Mutating a nanobody against NlpE

The target is the copper resistance protein NlpE from Candidatus Ornithobacterium hominis.

Target sequence: MSTKKDVNANIEDEDNDKIHFQDSKIWQGRYSGILPCSDCDGIEIIIFLKPKKKYTLQMSYLNSSEPEVKEKGSFSWLDANNILFDNEEAMEFMVGEDRLWLLKSKAIPEMKLANNAQYILQKNEKP

Starting nanobody, numbered sequentially rather than by an antibody scheme: QVQLVESGGGLVQAGGSLRLSCAASGSSISRLVMGWYRQAPGKQREVVATSSARGTTTYADSVKGRFTISRDNDKNTVDLQMNNLKPEDTADYYCRAGYRLSRVVGDGYWGQGTQVTVSS

Computed backbone of the complex, before any changes:
């Protein structure tokens, strides 16, 4: 049950299927993947999408002595499928049932939603 | 669009101190992750210290308690205070600016470096 109001409906609140779809727990959860790293063995990224449009983000630099990064914040829906994090990186993701696609950030040139599996974060079972 | 110039390196006796400064121009560092890295001859470049845009700092284990990174967004600078220097700290020191994901594509801005030599 969501207390949030429809923000993207041109039809007032008659489309209850859109509200229930957005209020489902399907997109909430933990997502992970390994991003390429130009000067390390990879960057393990773990994102937890939480209720009330909150997120946590953790990054570990594989085979490196660099400390892991952990942050949390809020995200907003840009449309029915895409979210924007409120971090300085301005990370944008497309949300699917079982994955996130990293679409762009300030560091990474815009990537079309494509067959690049390295920028896909797979949904994990519960924490 | 950010240019970085390091200064403050030099020759110092073991146990001494140096303060490195990184002056940025072209854009504000206020929203960037800033860092100091070092590379000794024949070794890989390694992280020394980082400062996030929100002020979180990290340090390599080898320098914790001896080095302090600080940023000044008004002066557009990032400094590294190095105390109790050891010969093992001898290296070229580089300032870096970027976003957290800059390492994914190999982007980011680097200075030309400043040499620190610690004599025993």
């Amino acid at each position: 049950m969501s207390t949030k109001k429809d923000v993207n409906a041109n039809i007032e609140d008659e489309d209850n299927d859109k509200i229930h779809f957005q209020d489902s727990k399907i997109w909430q959860g933990r997502y992970s993947g390994i991003l390429p790293c130009s000067d390390c063995d990879g960057i393990e990224i773990i994102i937890f999408l939480k209720p009330k449009k909150k997120y946590t983000l953790q990054m570990s630099y594989l085979n490196s002595s660099e400390p892991e990064v952990k942050e949390k914040g809020s995200f907003s829906w840009l449309d029915a499928n895409n979210i924007l994090f409120d971090n300085e990186e301005a990370m944008e993701f497309m949300v699917g049932e079982d994955r996130l696609w990293l679409l762009k950030s300030k560091a990474i040139p815009e990537m079309k939603l494509a067959n690049n599996a390295q920028y896909i974060l797979q949904k994990n079972e519960k924490p | 669009q950010v240019q970085l110039v390091e200064s403050g390196g030099g020759l110092v006796q073991a146990g001494g101190s140096l303060r490195l400064s990184c002056a940025a121009s072209g854009s504000s560092i206020s929203r960037l992750v800033m860092g100091w890295y070092r590379q000794a001859p024949g070794k890989q470049r390694e992280v020394v210290a980082t400062s996030s845009a929100r002020g979180t700092t990290t340090y390599a284990d080898s320098v914790k308690g001896r080095f302090t990174i600080s940023r000044d967004n008004d002066k557009n600078t990032v400094d590294l205070q190095m105390n109790n220097l050891k010969p093992e700290d001898t290296a070229d020191y580089y300032c870096r600016a970027g976003y957290r994901l800059s390492r994914v594509v190999g982007d980011g801005y680097w200075g030309q470096g400043t040499q620190v030599t610690v004599s025993s």

Every structure and binding effect described here is computed, not measured.

1. Problem: In the binder's CDR3, Arg103 forms salt bridges with target Asp39 and Glu66, rests against Tyr61 and hydrogen-bonds to Ser38 through its backbone. Does R103Y make the binder less effective? Solution: Yes, it is predicted to be less effective, and the starting design remains the running best. The variant has no reliable pose, but tyrosine probably suits the two acidic residues less well.

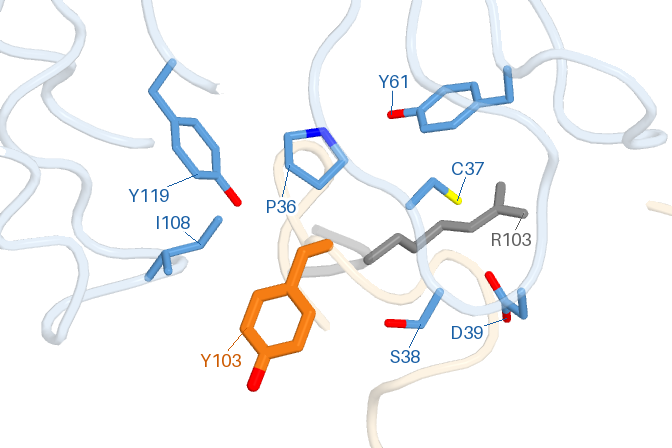
R103Y, with the old side chain gray, the new one orange and target residues blue, including Ser38, Asp39 and Tyr61. Only one of the repeated predictions is pictured each time, with dashes for its possible hydrogen bonds; the discussion ignores those that don't recur across predictions.

2. Problem: Binder Arg100 lies against target Met59 and Val69, pairs with Glu71 and makes a backbone hydrogen bond to Glu89. Would you expect R100Y to destabilise the complex? Solution: No, predicted stability stays about the same, and the mutation is not kept. Tyrosine loses the salt bridge, retains the other contacts and adds a backbone bond to target Tyr61. The charge here appears dispensable.

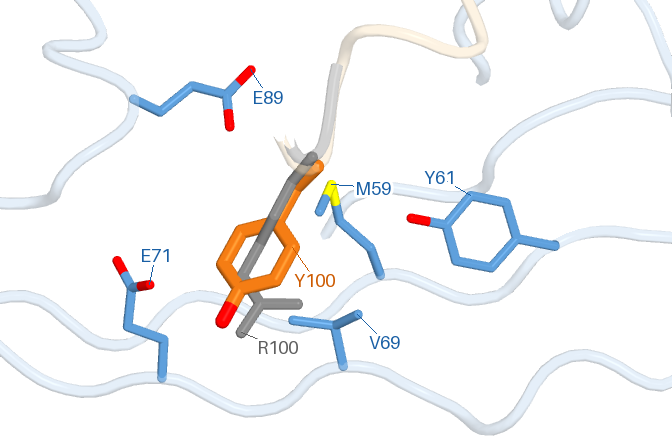
R100Y beside target Met59, Tyr61, Val69 and Glu71.

3. Problem: Binder Leu101 nestles among target Met59, Glu89, Met91 and Ile108, with its backbone bonded to Glu89. In the model, does L101V tighten or loosen the complex? Solution: It loosens the modelled complex, so leucine stays. No dependable pose emerges, but the shorter valine plausibly underfills this largely hydrophobic pocket.

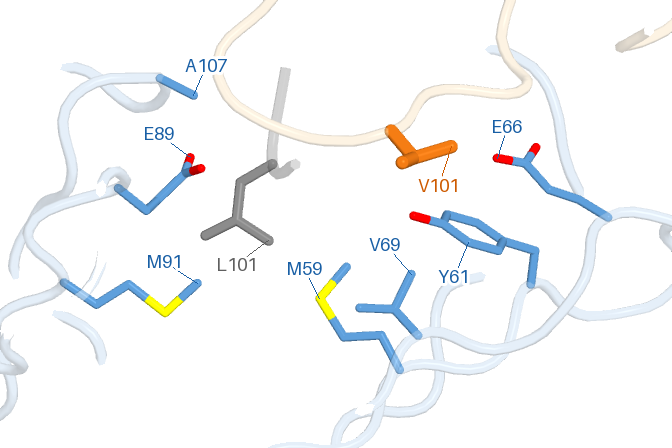
L101V laid onto the earlier design's pose, near target Met59, Glu89 and Met91.

4. Problem: Arg31, in the binder's CDR1, only grazes target Glu88. Does R31Y render the binder less effective? Solution: Yes, predicted binding is weaker, and the mutation is dropped. The variant's placement is uncertain, and so faint an original contact does little to explain the loss. A bulky ring may be hard to accommodate here.

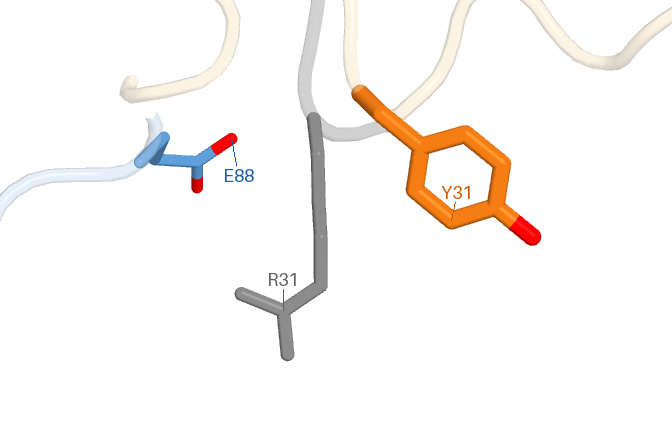
R31Y near target Glu88.

5. Problem: This step returns to binder Leu101, in its pocket lined by target Met59, Met91 and Ile108. Would you expect L101F to destabilise the complex? Solution: Yes, the complex is predicted to be destabilised, and leucine again stays. There is no trustworthy pose to inspect. Since both a smaller and a larger hydrophobic residue fare worse, the pocket seems to select for shape.

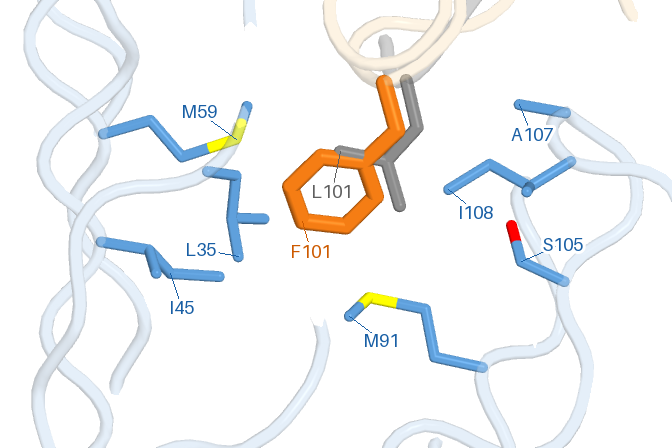
L101F among target Leu35, Met59, Met91 and Ile108.

6. Problem: R31T puts threonine in place of the binder arginine that brushes target Glu88. Does it tighten or loosen the modelled complex? Solution: It tightens the modelled complex greatly, and this design becomes the running best. Thr31 settles against target Glu88. Elsewhere, binder Val47 gains a backbone hydrogen bond to target Ser65, while binder Gly106 loses its bond to target Ser38. A compact side chain may let the binder seat better.

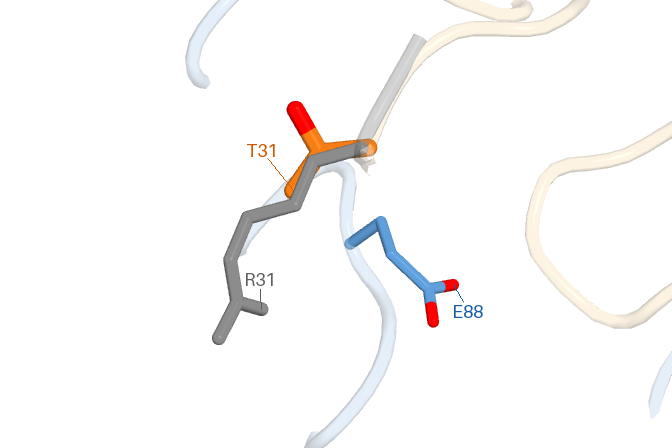
R31T near target Glu88.

7. Problem: With Thr31 in place, binder Arg103 still pairs with target Asp39 and Glu66 and contacts Ser38 and Tyr61. Does R103Y make this binder less effective? Solution: Yes, it is predicted to bind less well, so arginine stays. Tyrosine keeps the backbone bonds to target Ser38, lies against Cys37, Asp39, Tyr61 and Glu66, and hydrogen-bonds to Glu66. That apparently does not replace polar bonds to both acids.

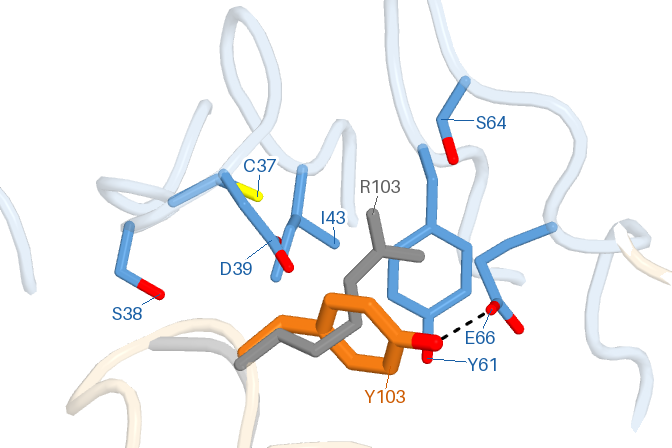
R103Y beside target Cys37, Asp39, Tyr61 and Glu66.

8. Problem: Tyr99, in the binder's CDR3, leans on target Glu89, Lys106 and Ala107. Would you expect Y99D to destabilise the complex? Solution: Yes, the prediction is a much less stable complex, and the mutation is discarded. The variant cannot be placed with confidence. Aspartate probably gives up the ring's broad contact while bringing a negative charge near target Glu89.

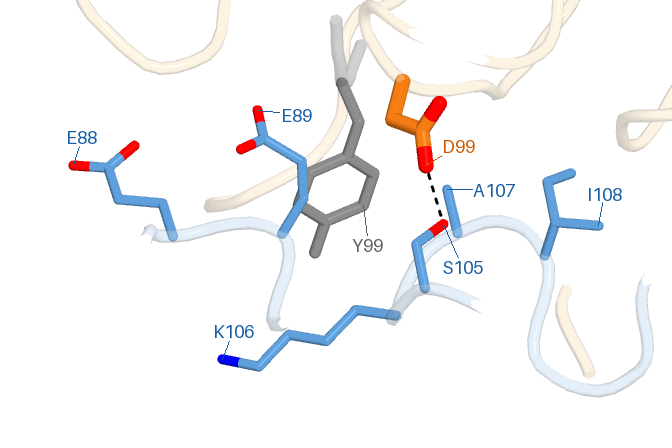
Y99D beside target Glu88, Glu89, Lys106 and Ala107.

9. Problem: Binder Arg100 now touches target Met59 and Val69, pairs with Glu71 and makes backbone bonds to Tyr61 and Glu89. In the model, does R100P tighten or loosen the complex? Solution: The modelled complex is far tighter, and R100P joins R31T in the running best. Proline keeps the contacts with target Met59, Val69 and Tyr61 and gives up the other two. Binder Thr50 now meets target Pro67, binder Leu101 reaches target Leu102, and binder Gly106 regains its bond to target Ser38. Proline may hold CDR3 in a shape that fits the site.

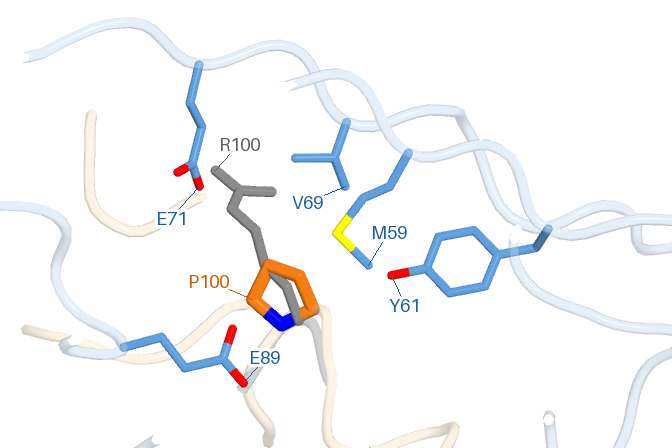
R100P beside target Met59, Tyr61, Val69 and Glu71.

10. Problem: Next to the new proline, binder Tyr99 still rests on target Glu89, Lys106 and Ala107. Does Y99D render this binder less effective? Solution: Yes, predicted binding is far weaker, and tyrosine stays. The pose is again unresolved, and the altered loop seems to need the ring just as before.

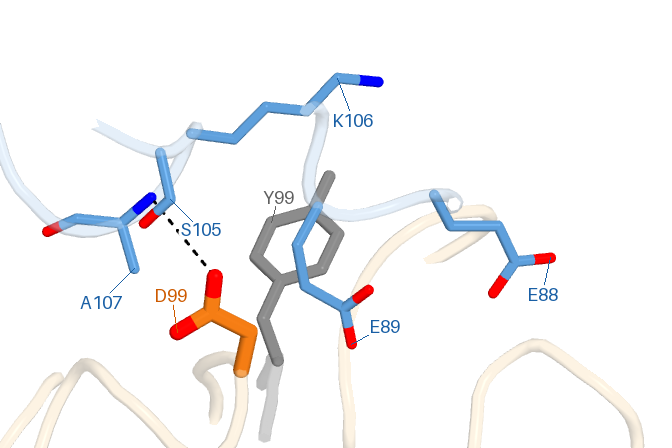
Y99D near target Glu89, Ser105, Lys106 and Ala107.

11. Problem: Binder Arg103 now hydrogen-bonds to target Ser64, besides its salt bridges to Asp39 and Glu66 and its contacts with Ser38 and Tyr61. Would you expect R103F to destabilise the complex? Solution: Yes, computed stability falls sharply, and the running best stands. Phenylalanine keeps the backbone bonds to target Ser38 and touches Tyr61 and Glu66. Target Glu88 loses packing with binder Ala53 and Arg54, meeting Tyr99 instead. The likely trouble is a ring with no polar group for either acid.

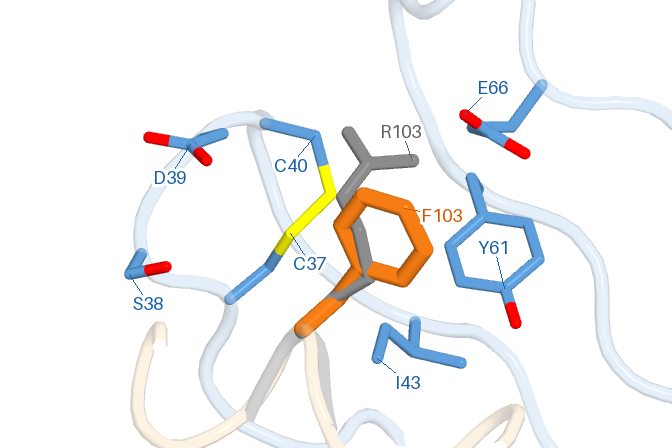
R103F beside target Ser38, Asp39, Tyr61 and Glu66.

12. Problem: Arg54, in the binder's CDR2, lies along target Glu88 and forms a salt bridge with it. Does R54N tighten or loosen the modelled complex? Solution: It loosens the modelled complex greatly and is not kept. Asparagine finds no lasting contact, and binder Thr50 parts from target Pro67. A short, neutral side chain presumably cannot replace arginine's reach and charge.

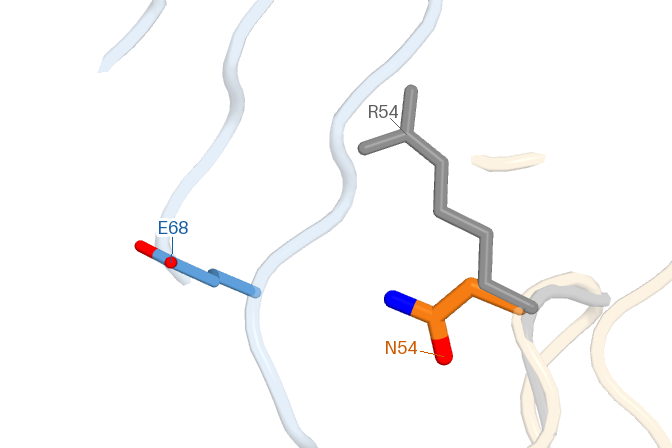
R54N near target Glu68, with the old binder laid onto the new pose.

13. Problem: Binder Ala53 also sits against target Glu88. Does A53L make the binder less effective? Solution: Yes, it is predicted to be much less effective, so alanine remains. Without a credible pose the cause is uncertain, but leucine may be too large for the space beside the glutamate.

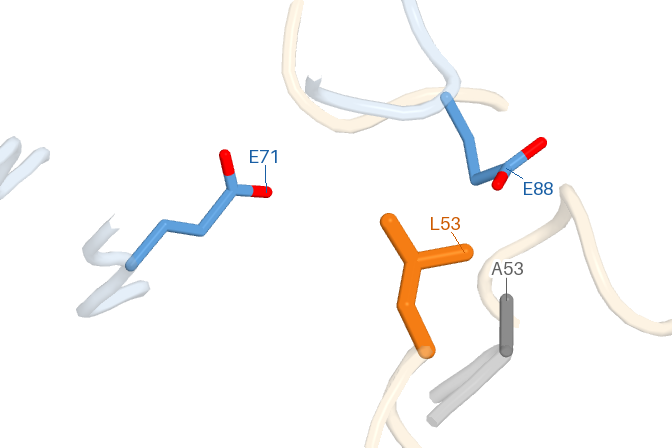
A53L near target Glu71 and Glu88.

14. Problem: Thr50, in the binder's CDR2, touches target Pro67. Would you expect T50P to destabilise the complex? Solution: Yes, the predicted destabilisation is large, and threonine is retained. Proline touches target Glu66 as well as Pro67, but binder Arg54 loses both its packing and its salt bridge with target Glu88. Proline may distort the backbone that positions that arginine.

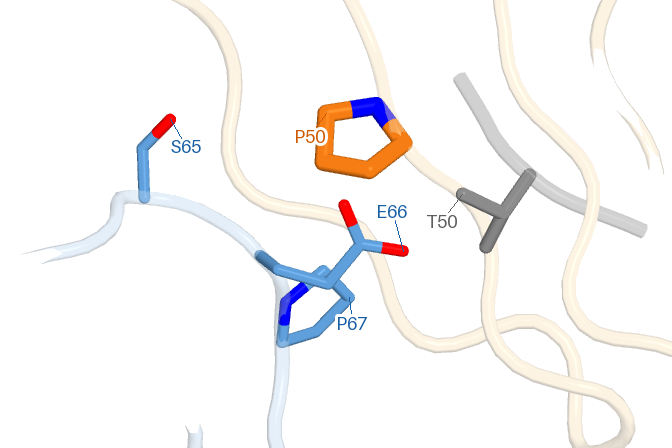
T50P beside target Ser65, Glu66 and Pro67.

15. Problem: Y99F removes only the hydroxyl from binder Tyr99, which contacts target Glu89, Lys106 and Ala107. In the model, does it tighten or loosen the complex? Solution: It loosens the modelled complex, so tyrosine stays. Phenylalanine touches the same residues, and the contacts do not explain why the hydroxyl helps.

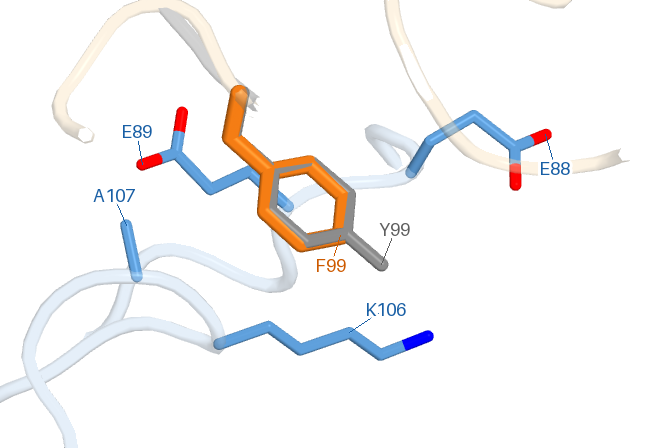
Y99F beside target Glu89, Lys106 and Ala107.

16. Problem: Binder Arg103 still bridges target Asp39 and Glu66 and contacts Ser38, Tyr61 and Ser64. Does R103H render the binder less effective? Solution: No, it is predicted to be more effective, and R103H enters the running best. Histidine hydrogen-bonds to and lies against both acids, keeping the contacts with target Ser38 and Tyr61 but not Ser64. Binder Val104 gains a backbone bond with target Ser38 and leaves target Leu35. Polar bonds to both acids, which neither tyrosine nor phenylalanine supplies, seem to matter more than salt bridges as such.

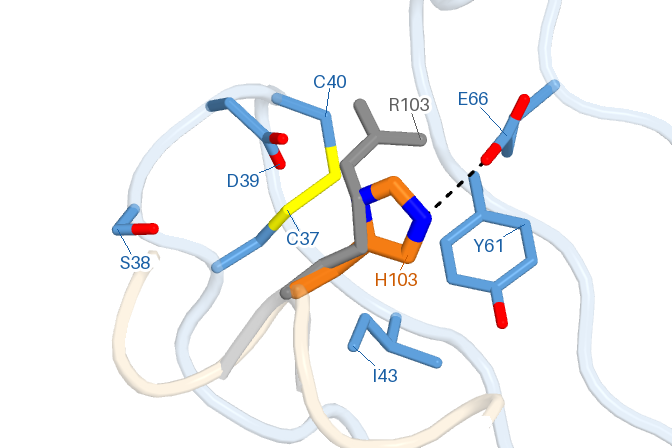
R103H beside target Ser38, Asp39, Tyr61 and Glu66.

17. Problem: Binder Pro100 rests on target Met59 and Val69, with a backbone bond to Tyr61. Would you expect P100G to destabilise the complex? Solution: Yes, the complex is predicted to be less stable, so proline stays. Glycine keeps only the backbone bond, and binder Val104 loses its bond to target Ser38. Lost hydrophobic contact and a floppier loop probably both contribute.

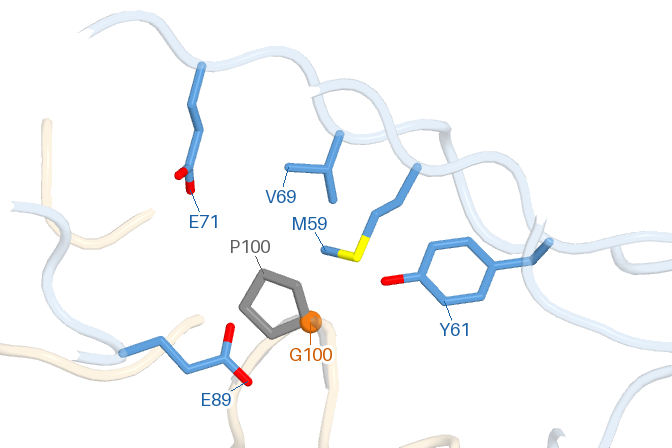
P100G beside target Met59, Tyr61 and Val69.

The best design overall carries R31T, R100P and R103H. It is predicted to bind far better than the start, and its interface is modelled with confidence.

Final sequence: QVQLVESGGGLVQAGGSLRLSCAASGSSISTLVMGWYRQAPGKQREVVATSSARGTTTYADSVKGRFTISRDNDKNTVDLQMNNLKPEDTADYYCRAGYPLSHVVGDGYWGQGTQVTVSS

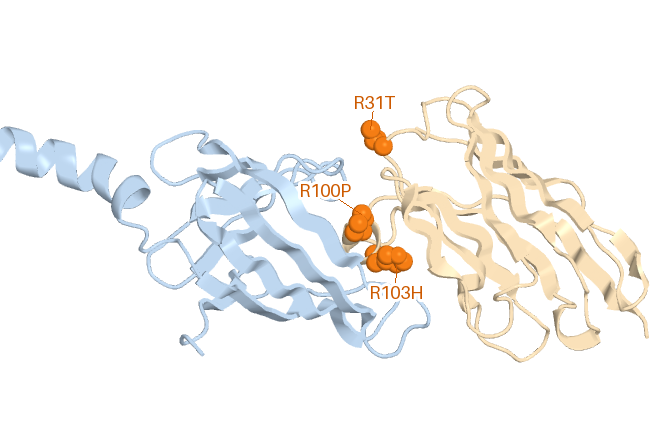
The whole final complex, with the target pale blue, the binder pale orange and the side chains that differ from the start as orange spheres.

The predictions favor a binder whose CDR3 carries most of the interface. They prefer tyrosine at 99 against target Glu89, Lys106 and Ala107, rigid proline at 100 over target Met59 and Val69, and leucine at 101 in the hydrophobic pocket. Position 103 does best with a side chain that bonds to both target Asp39 and Glu66, histidine ahead of arginine, while the nearby binder backbone holds target Ser38.

Around target Glu88, the predictions favor small binder residues, Thr31 and Ala53, together with the long, positive Arg54. Binder Thr50 adds a contact with target Pro67. The changes to avoid, by the same predictions, are a bulky ring at 31, proline at 50, added bulk at 53, a short neutral residue at 54, aspartate or phenylalanine at 99, glycine at 100, a smaller or larger residue at 101, and tyrosine or phenylalanine at 103.